Improving a small designed protein against a bacterial glycosyltransferase, one round at a time

The target is a glycosyl transferase family 25 protein from Rhodobacterales, possibly a single domain of it: MDLIGFVIHLERAEDRRAQADALVARLPDTTLLPAVDGAALAPELRARAFQPGLLNPRYPFELRPGEIGCFLSHRAAWSRLVASEAESALIIEDDMALEAGFADALTLARRHVAQLGYIQFQTRPVTAAEIDRQGEAVLMQPFLTPLRTSAQLVSRRAAERLLSLTEPFDRPVDTFLQMHWHTGLRLGVISPSGVTDRAEVVGGSTIGAKKSLVERFAREWHRARYRAAVRRLSRS
The binder is an 83-residue, four-helix miniprotein, and the first working design was: GMSLDELMEYLLERFKRYFRDGPEDEEDMEAAFPMMLKLLFKKYGEKRLERLRDEFYEERAYDYDDDDDYDLADLFEYIMRQR

Every structure and every verdict on binding below was computed, and no experiment stands behind any of them.

The site is mostly helical, running from the target's Leu213 to Arg235. It has a greasy part, with Leu213, Val214, Phe217 and Trp221, and many arginines, among them Arg216, Arg225, Arg227 and Arg231. Loop residues such as Arg124, Leu147 and Arg148 lie at its edge. In the starting model, the binder's Phe15, Tyr18, Phe19 and Phe33 surrounded the target's Trp221, while Leu37, Phe41, Leu49 and helix 4 covered Phe217 and its neighbors. Binder acids, including Glu26, Glu30, Glu50 and Asp54, paired with target arginines.

The first round tested Glu26Trp/Phe33Met/Tyr64Phe. Had it gone ahead, the prediction said, the working design would have been by far the better binder of the target, so that design stayed. Glu26, on helix 2, had formed a salt bridge with the target's Arg225, and Phe33, on the same helix, had lain against Phe217, Ala218 and Trp221. Tyr64, in the loop before helix 4, had bonded to Arg223 through its backbone. The variant could not be placed reliably on the target. Losing a negative charge and an aromatic ring may both have hurt, but the three substitutions cannot be separated.

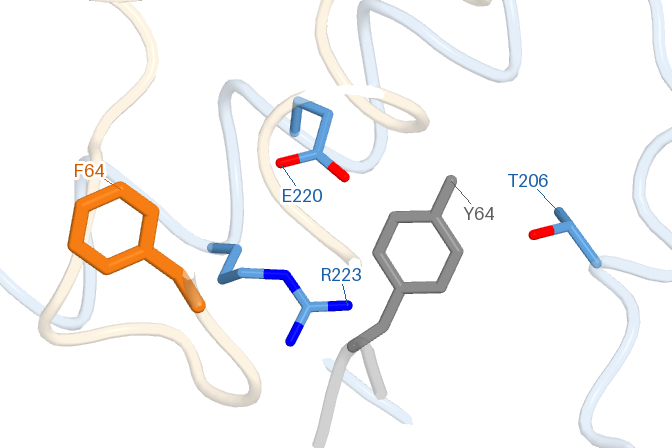
Close-up of Tyr64Phe, with the old side chain gray, the new one orange and the target's Thr206, Glu220 and Arg223 blue. Dashes in these pictures mark polar contacts in a single prediction; a bond that most other predictions lack is treated as absent in the text.

The next round tested Asp65Met alone. The interaction made by this variant was predicted to lose a great deal of strength against the working design, which was kept. Asp65, in the binder's long loop, had formed a salt bridge with the target's Arg64. Methionine has no charge to offer an arginine, which probably counted against it, yet one lost pair hardly accounts for a model with no dependable binding position.

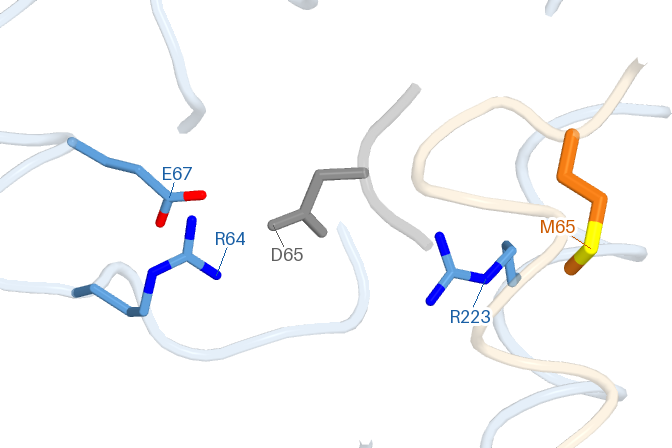
Close-up of Asp65Met near the target's Arg64, Glu67 and Arg223.

Then came Phe33Leu/Asp68Tyr/Leu72Phe. The predicted affinity of the variant, set against the working design, came out behind, and the design was unchanged. Leu33 kept contact with the target's Trp221 but lost Phe217 and Ala218. Tyr68 exchanged a backbone hydrogen bond with Arg227 for contacts with Leu144 and Arg227 and a hydrogen bond to Gln178. Phe72, at the start of helix 4, reached more of the target than Leu72 had, adding Phe217 and Ala224. The smaller side chain at 33 is a plausible weak point, though the trio does not prove it.

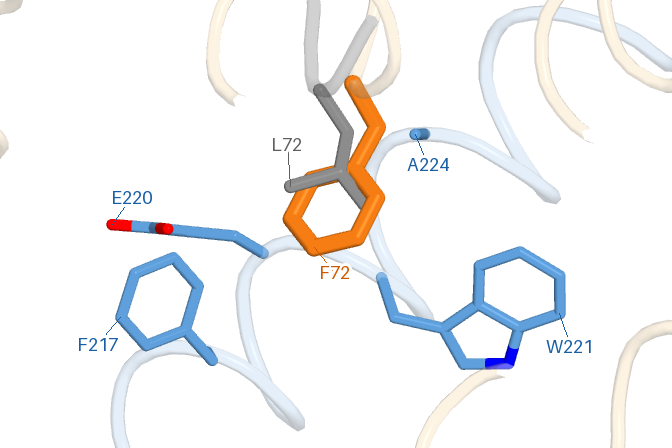
Close-up of Leu72Phe with the target's Phe217, Glu220, Trp221 and Ala224.

Glu24Asp followed. Bottom line: binding predicted to be about unaffected, and the working design stayed. Glu24, in the loop between helices 1 and 2, had only grazed the target's Arg232, and the shorter Asp24 had no lasting contact. With so little to lose at this position, an even result is unsurprising.

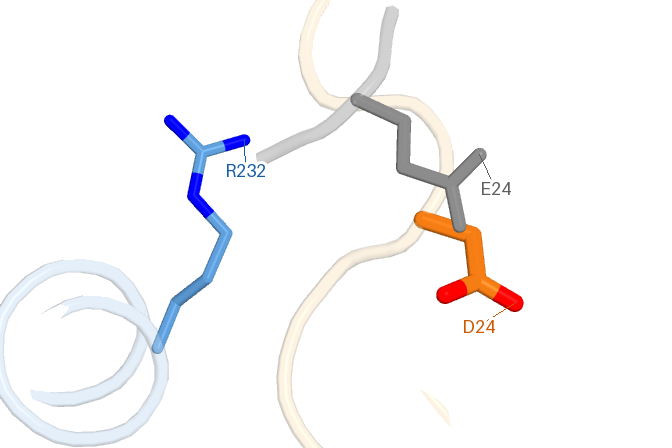
Close-up of Glu24Asp beside the target's Arg232.

Phe33Ala put the helix 2 aromatic to the test by itself. Had it gone ahead, the working design would have been much the better binder by prediction, so it was retained. Phe33 had filled the space against the target's Phe217, Ala218 and Trp221. Alanine keeps only a methyl group there, and no trustworthy complex was modelled. The likely reason is lost hydrophobic bulk.

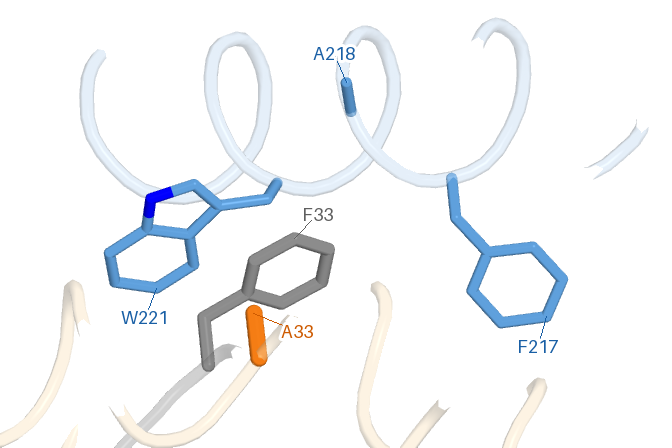
Close-up of Phe33Ala with the target's Phe217, Ala218 and Trp221.

Phe19Glu was the next single substitution. The interaction made by this variant was predicted to gain strength over the working design, and Glu19 was carried forward. On helix 1, Phe19 had lain against the target's Trp221 and Ala224. Glu19 gave up Trp221, stayed near Ala224, and its backbone hydrogen-bonded to Arg231. Elsewhere, the binder's Arg53 gained a salt bridge with the target's Glu220, and Asp71 gained one with Arg227. A negative charge probably suits this arginine-rich surface better than a greasy ring, although the model shows no salt bridge from Glu19 itself.

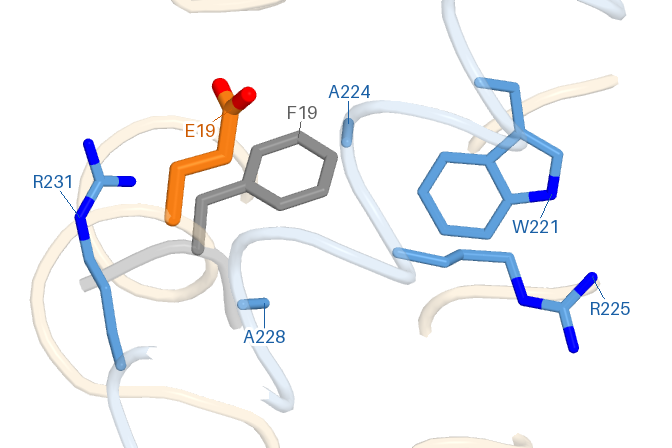
Close-up of Phe19Glu with the target's Trp221, Ala224, Arg225, Ala228 and Arg231.

Arg53Phe was tried on this new working design. The variant's predicted affinity, set against it, came out behind, and Arg53 stayed. On helix 3, Arg53 had rested on the target's Arg216 and Phe217 and paired with Glu220, despite the like charge of Arg216. Phe53 touched Leu213, Arg216, Phe217 and Glu220, but could not keep the salt bridge. The binder also shifted, and Glu19 lost its contacts with Ala224 and Arg231. The lost charge pair may have contributed, but the contacts explain the drop only in part.

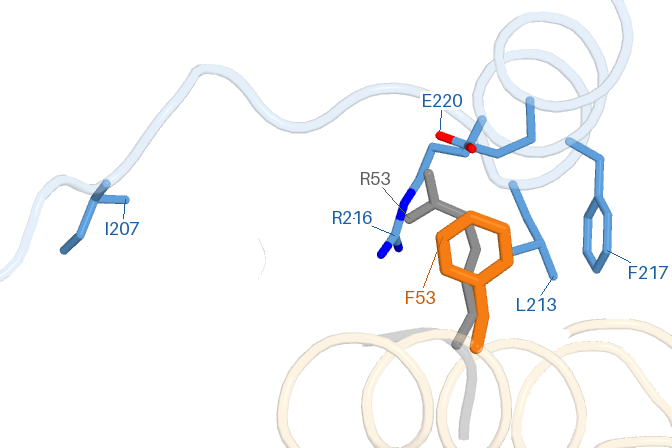
Close-up of Arg53Phe with the target's Ile207, Leu213, Arg216, Phe217 and Glu220.

The following round combined Glu30Asp/Asp54Asn/Tyr62Arg. Bottom line: predicted binding about the same, with the working design kept. Asp30 held the salt bridge with the target's Arg225 and added a hydrogen bond to Trp221. Asn54, on helix 3, lost the salt bridge to Arg216, and Arg62, in the loop, lost Tyr62's contact with Val201. The binder shifted here too. Keeping an acid at position 30 may have helped offset the losses.

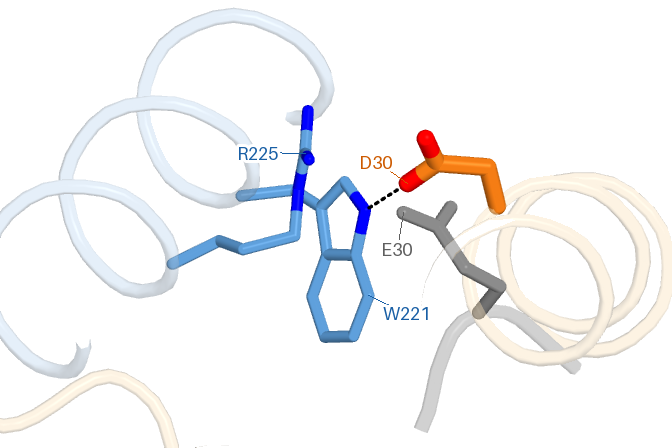
Close-up of Glu30Asp with the target's Trp221 and Arg225.

Arg20Gln/Glu50Val/Asp71Trp came next. Had it gone ahead, the working design would have been far the better binder, according to the prediction, and it remained in place. Arg20 had touched the target's Arg235 only through its backbone. Glu50, on helix 3, had paired with Arg216 and lain against Leu213, while Asp71, in the loop, had paired with Arg227 and Arg231. No believable complex came out. Removing two acids from among arginines is a reasonable suspect, but the share of each substitution is unknown.

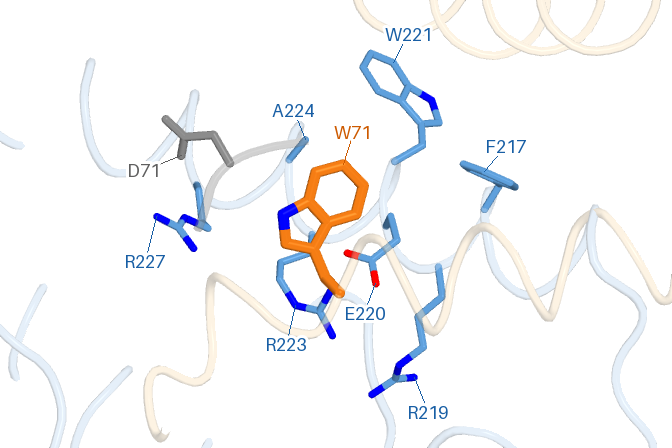
Close-up of Asp71Trp with the target's Phe217, Arg219, Glu220, Trp221, Arg223, Ala224 and Arg227.

Asp68Glu was then tested alone. The interaction made by this variant was predicted to keep roughly the strength of the working design, which was not replaced. Asp68 had paired with the target's Arg223, touched Leu147 and bonded to Arg227 through its backbone. Glu68 still touched Leu147 but paired with Arg148 instead. The same charge found another arginine, which probably explains the even result.

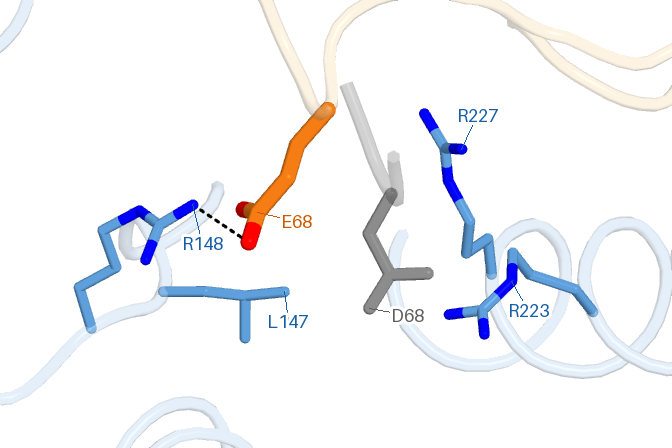
Close-up of Asp68Glu with the target's Leu147, Arg148, Arg223 and Arg227.

Pro23Val/Glu46Val/Asp68Arg was next. The variant's predicted affinity, set against the working design, came out behind, so nothing was carried forward. Val23, in the first loop, lost Pro23's contacts with the target's Ala228, Ala229 and Arg232. Position 46 only skimmed Leu213 before and after. Arg68 paired with Glu220 and kept the backbone bond to Arg227, but sat close to the like-charged Arg223. That repulsion may have hurt, as may the lost contacts at 23.

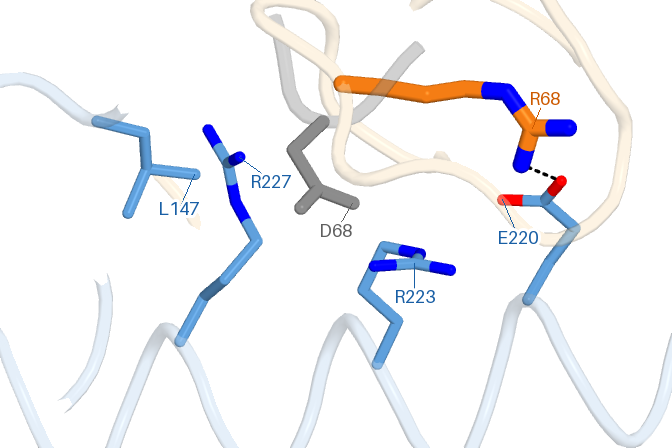
Close-up of Asp68Arg with the target's Leu147, Glu220, Arg223 and Arg227.

Asp21Glu/Asp54Asn/Tyr70Phe followed. Bottom line: no real change in binding was predicted, and the working design stayed. Glu21, near the end of helix 1, lost a backbone bond to the target's Arg235, and Asn54 again lost the salt bridge to Arg216. Phe70 kept the backbone bond to Arg227, which does not depend on the tyrosine's hydroxyl. The binder shifted, and Phe15 gained contact with Ala224 and Arg225, perhaps balancing the losses.

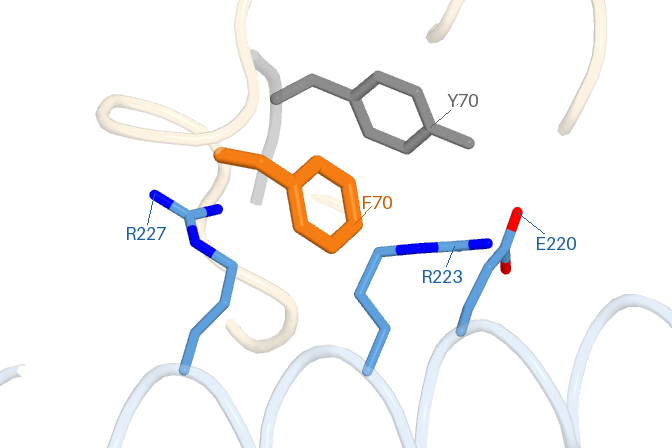
Close-up of Tyr70Phe with the target's Glu220, Arg223 and Arg227.

Leu49Pro changed the middle of helix 3. Had it gone ahead, the working design would have been the better binder by a wide margin, the prediction held, and it was kept. Leu49 had lain against the target's Leu213 and Phe217. The proline variant had no reliable binding position. Proline fits poorly inside a helix, so the damage may have reached beyond one lost contact.

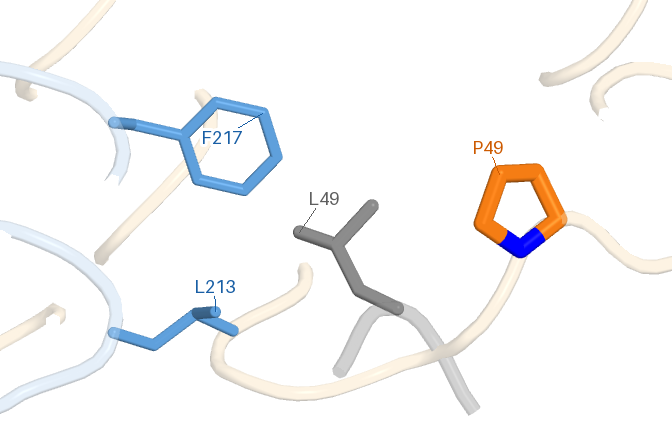
Close-up of Leu49Pro with the target's Leu213 and Phe217.

Tyr18Trp/Tyr57Phe/Asp65Met was tested together. The interaction made by this variant was predicted to gain strength over the working design, and all three substitutions were carried forward. On helix 1, Trp18 kept Tyr18's contacts with the target's Trp221, Arg225 and Ala228 and added Ala224. Position 57, on helix 3, went from no lasting contact to a faint one with Glu220. Asp65 had by now come close to the like-charged Asp197, and Met65 removed that clash of charges while lightly touching Arg124. The larger aromatic surface and the relieved repulsion both fit the gain, but neither was isolated.

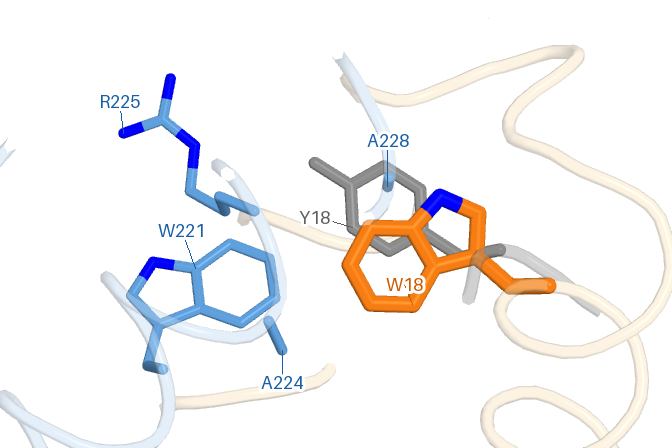
Close-up of Tyr18Trp with the target's Trp221, Ala224, Arg225 and Ala228.

Arg53Phe returned on the updated working design. Its predicted affinity, set against that design, came out about even, so Arg53 stayed. Phe53 again touched the target's Leu213, Arg216, Phe217 and Glu220 and again lost the salt bridge to Glu220. Broader hydrophobic contact may have made up for the charge this time. Why the earlier attempt fared worse is not clear from the contacts.

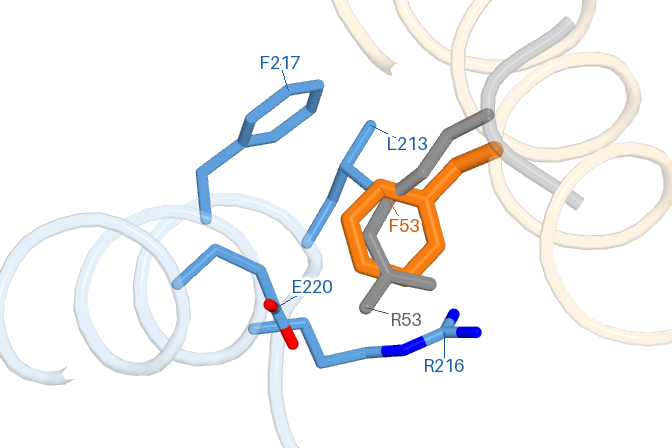
Close-up of Arg53Phe with the target's Leu213, Arg216, Phe217 and Glu220.

Tyr64Gly/Asp66Thr/Asp68Glu altered the long loop at three points. Bottom line: much poorer binding was predicted, and the working design stood. Tyr64 had lain against the target's Arg124 and bonded to it through its backbone. Asp66 had paired with Arg148, and Asp68's side chain had bonded to the backbone of Leu147. The variant gave no dependable complex. Glycine removes the whole side chain at 64 and threonine the charge at 66, so either could be to blame.

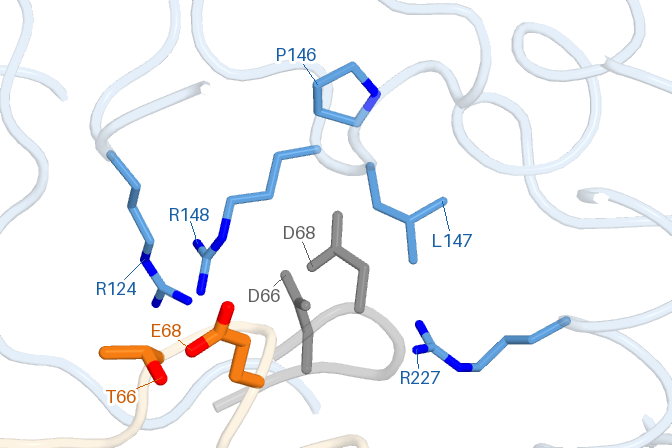
Close-up of Asp66Thr and Asp68Glu with the target's Arg124, Pro146, Leu147, Arg148 and Arg227.

The best design overall was therefore the one carrying Tyr18Trp, Phe19Glu, Tyr57Phe and Asp65Met, predicted to bind far better than the start: GMSLDELMEYLLERFKRWERDGPEDEEDMEAAFPMMLKLLFKKYGEKRLERLRDEFFEERAYDYMDDDDYDLADLFEYIMRQR

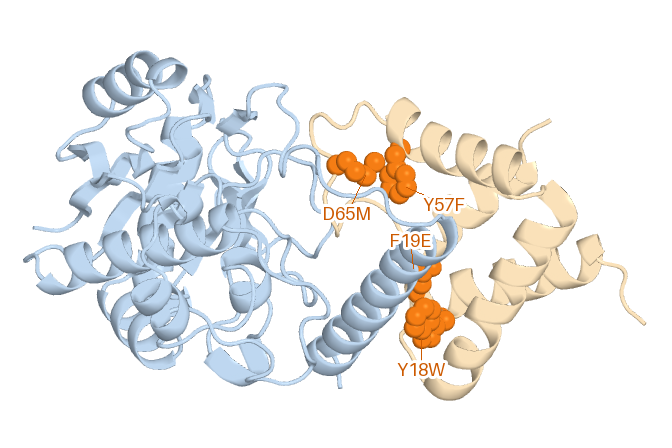
The whole final complex, with the target pale blue, the binder pale orange and the side chains that differ from the start shown as orange spheres.

What the predictions favor, then, is a greasy core ringed by acids. Position 33 needs a full aromatic ring against the target's Phe217 and Trp221: alanine alone failed badly, and the variants containing leucine or methionine also fell behind. Position 49 calls for leucine, or at least not proline. A broad aromatic at 18 looks favorable, though it arrived in company. Around the arginines, acids are the better choice: glutamate at 19 has the clearest support, position 68 accepted either acid when changed alone, and position 30 tolerated aspartate within a group. Losing acids at 26, or at 50 and 71, accompanied large predicted drops, while Asp54 seemed dispensable in two mixed variants. Positions 53 and 65 depend on their surroundings, so they are best tested again whenever the design around them changes. The things to avoid are shrinking the aromatic at 33, breaking helix 3, and stripping several charges or loop contacts at once.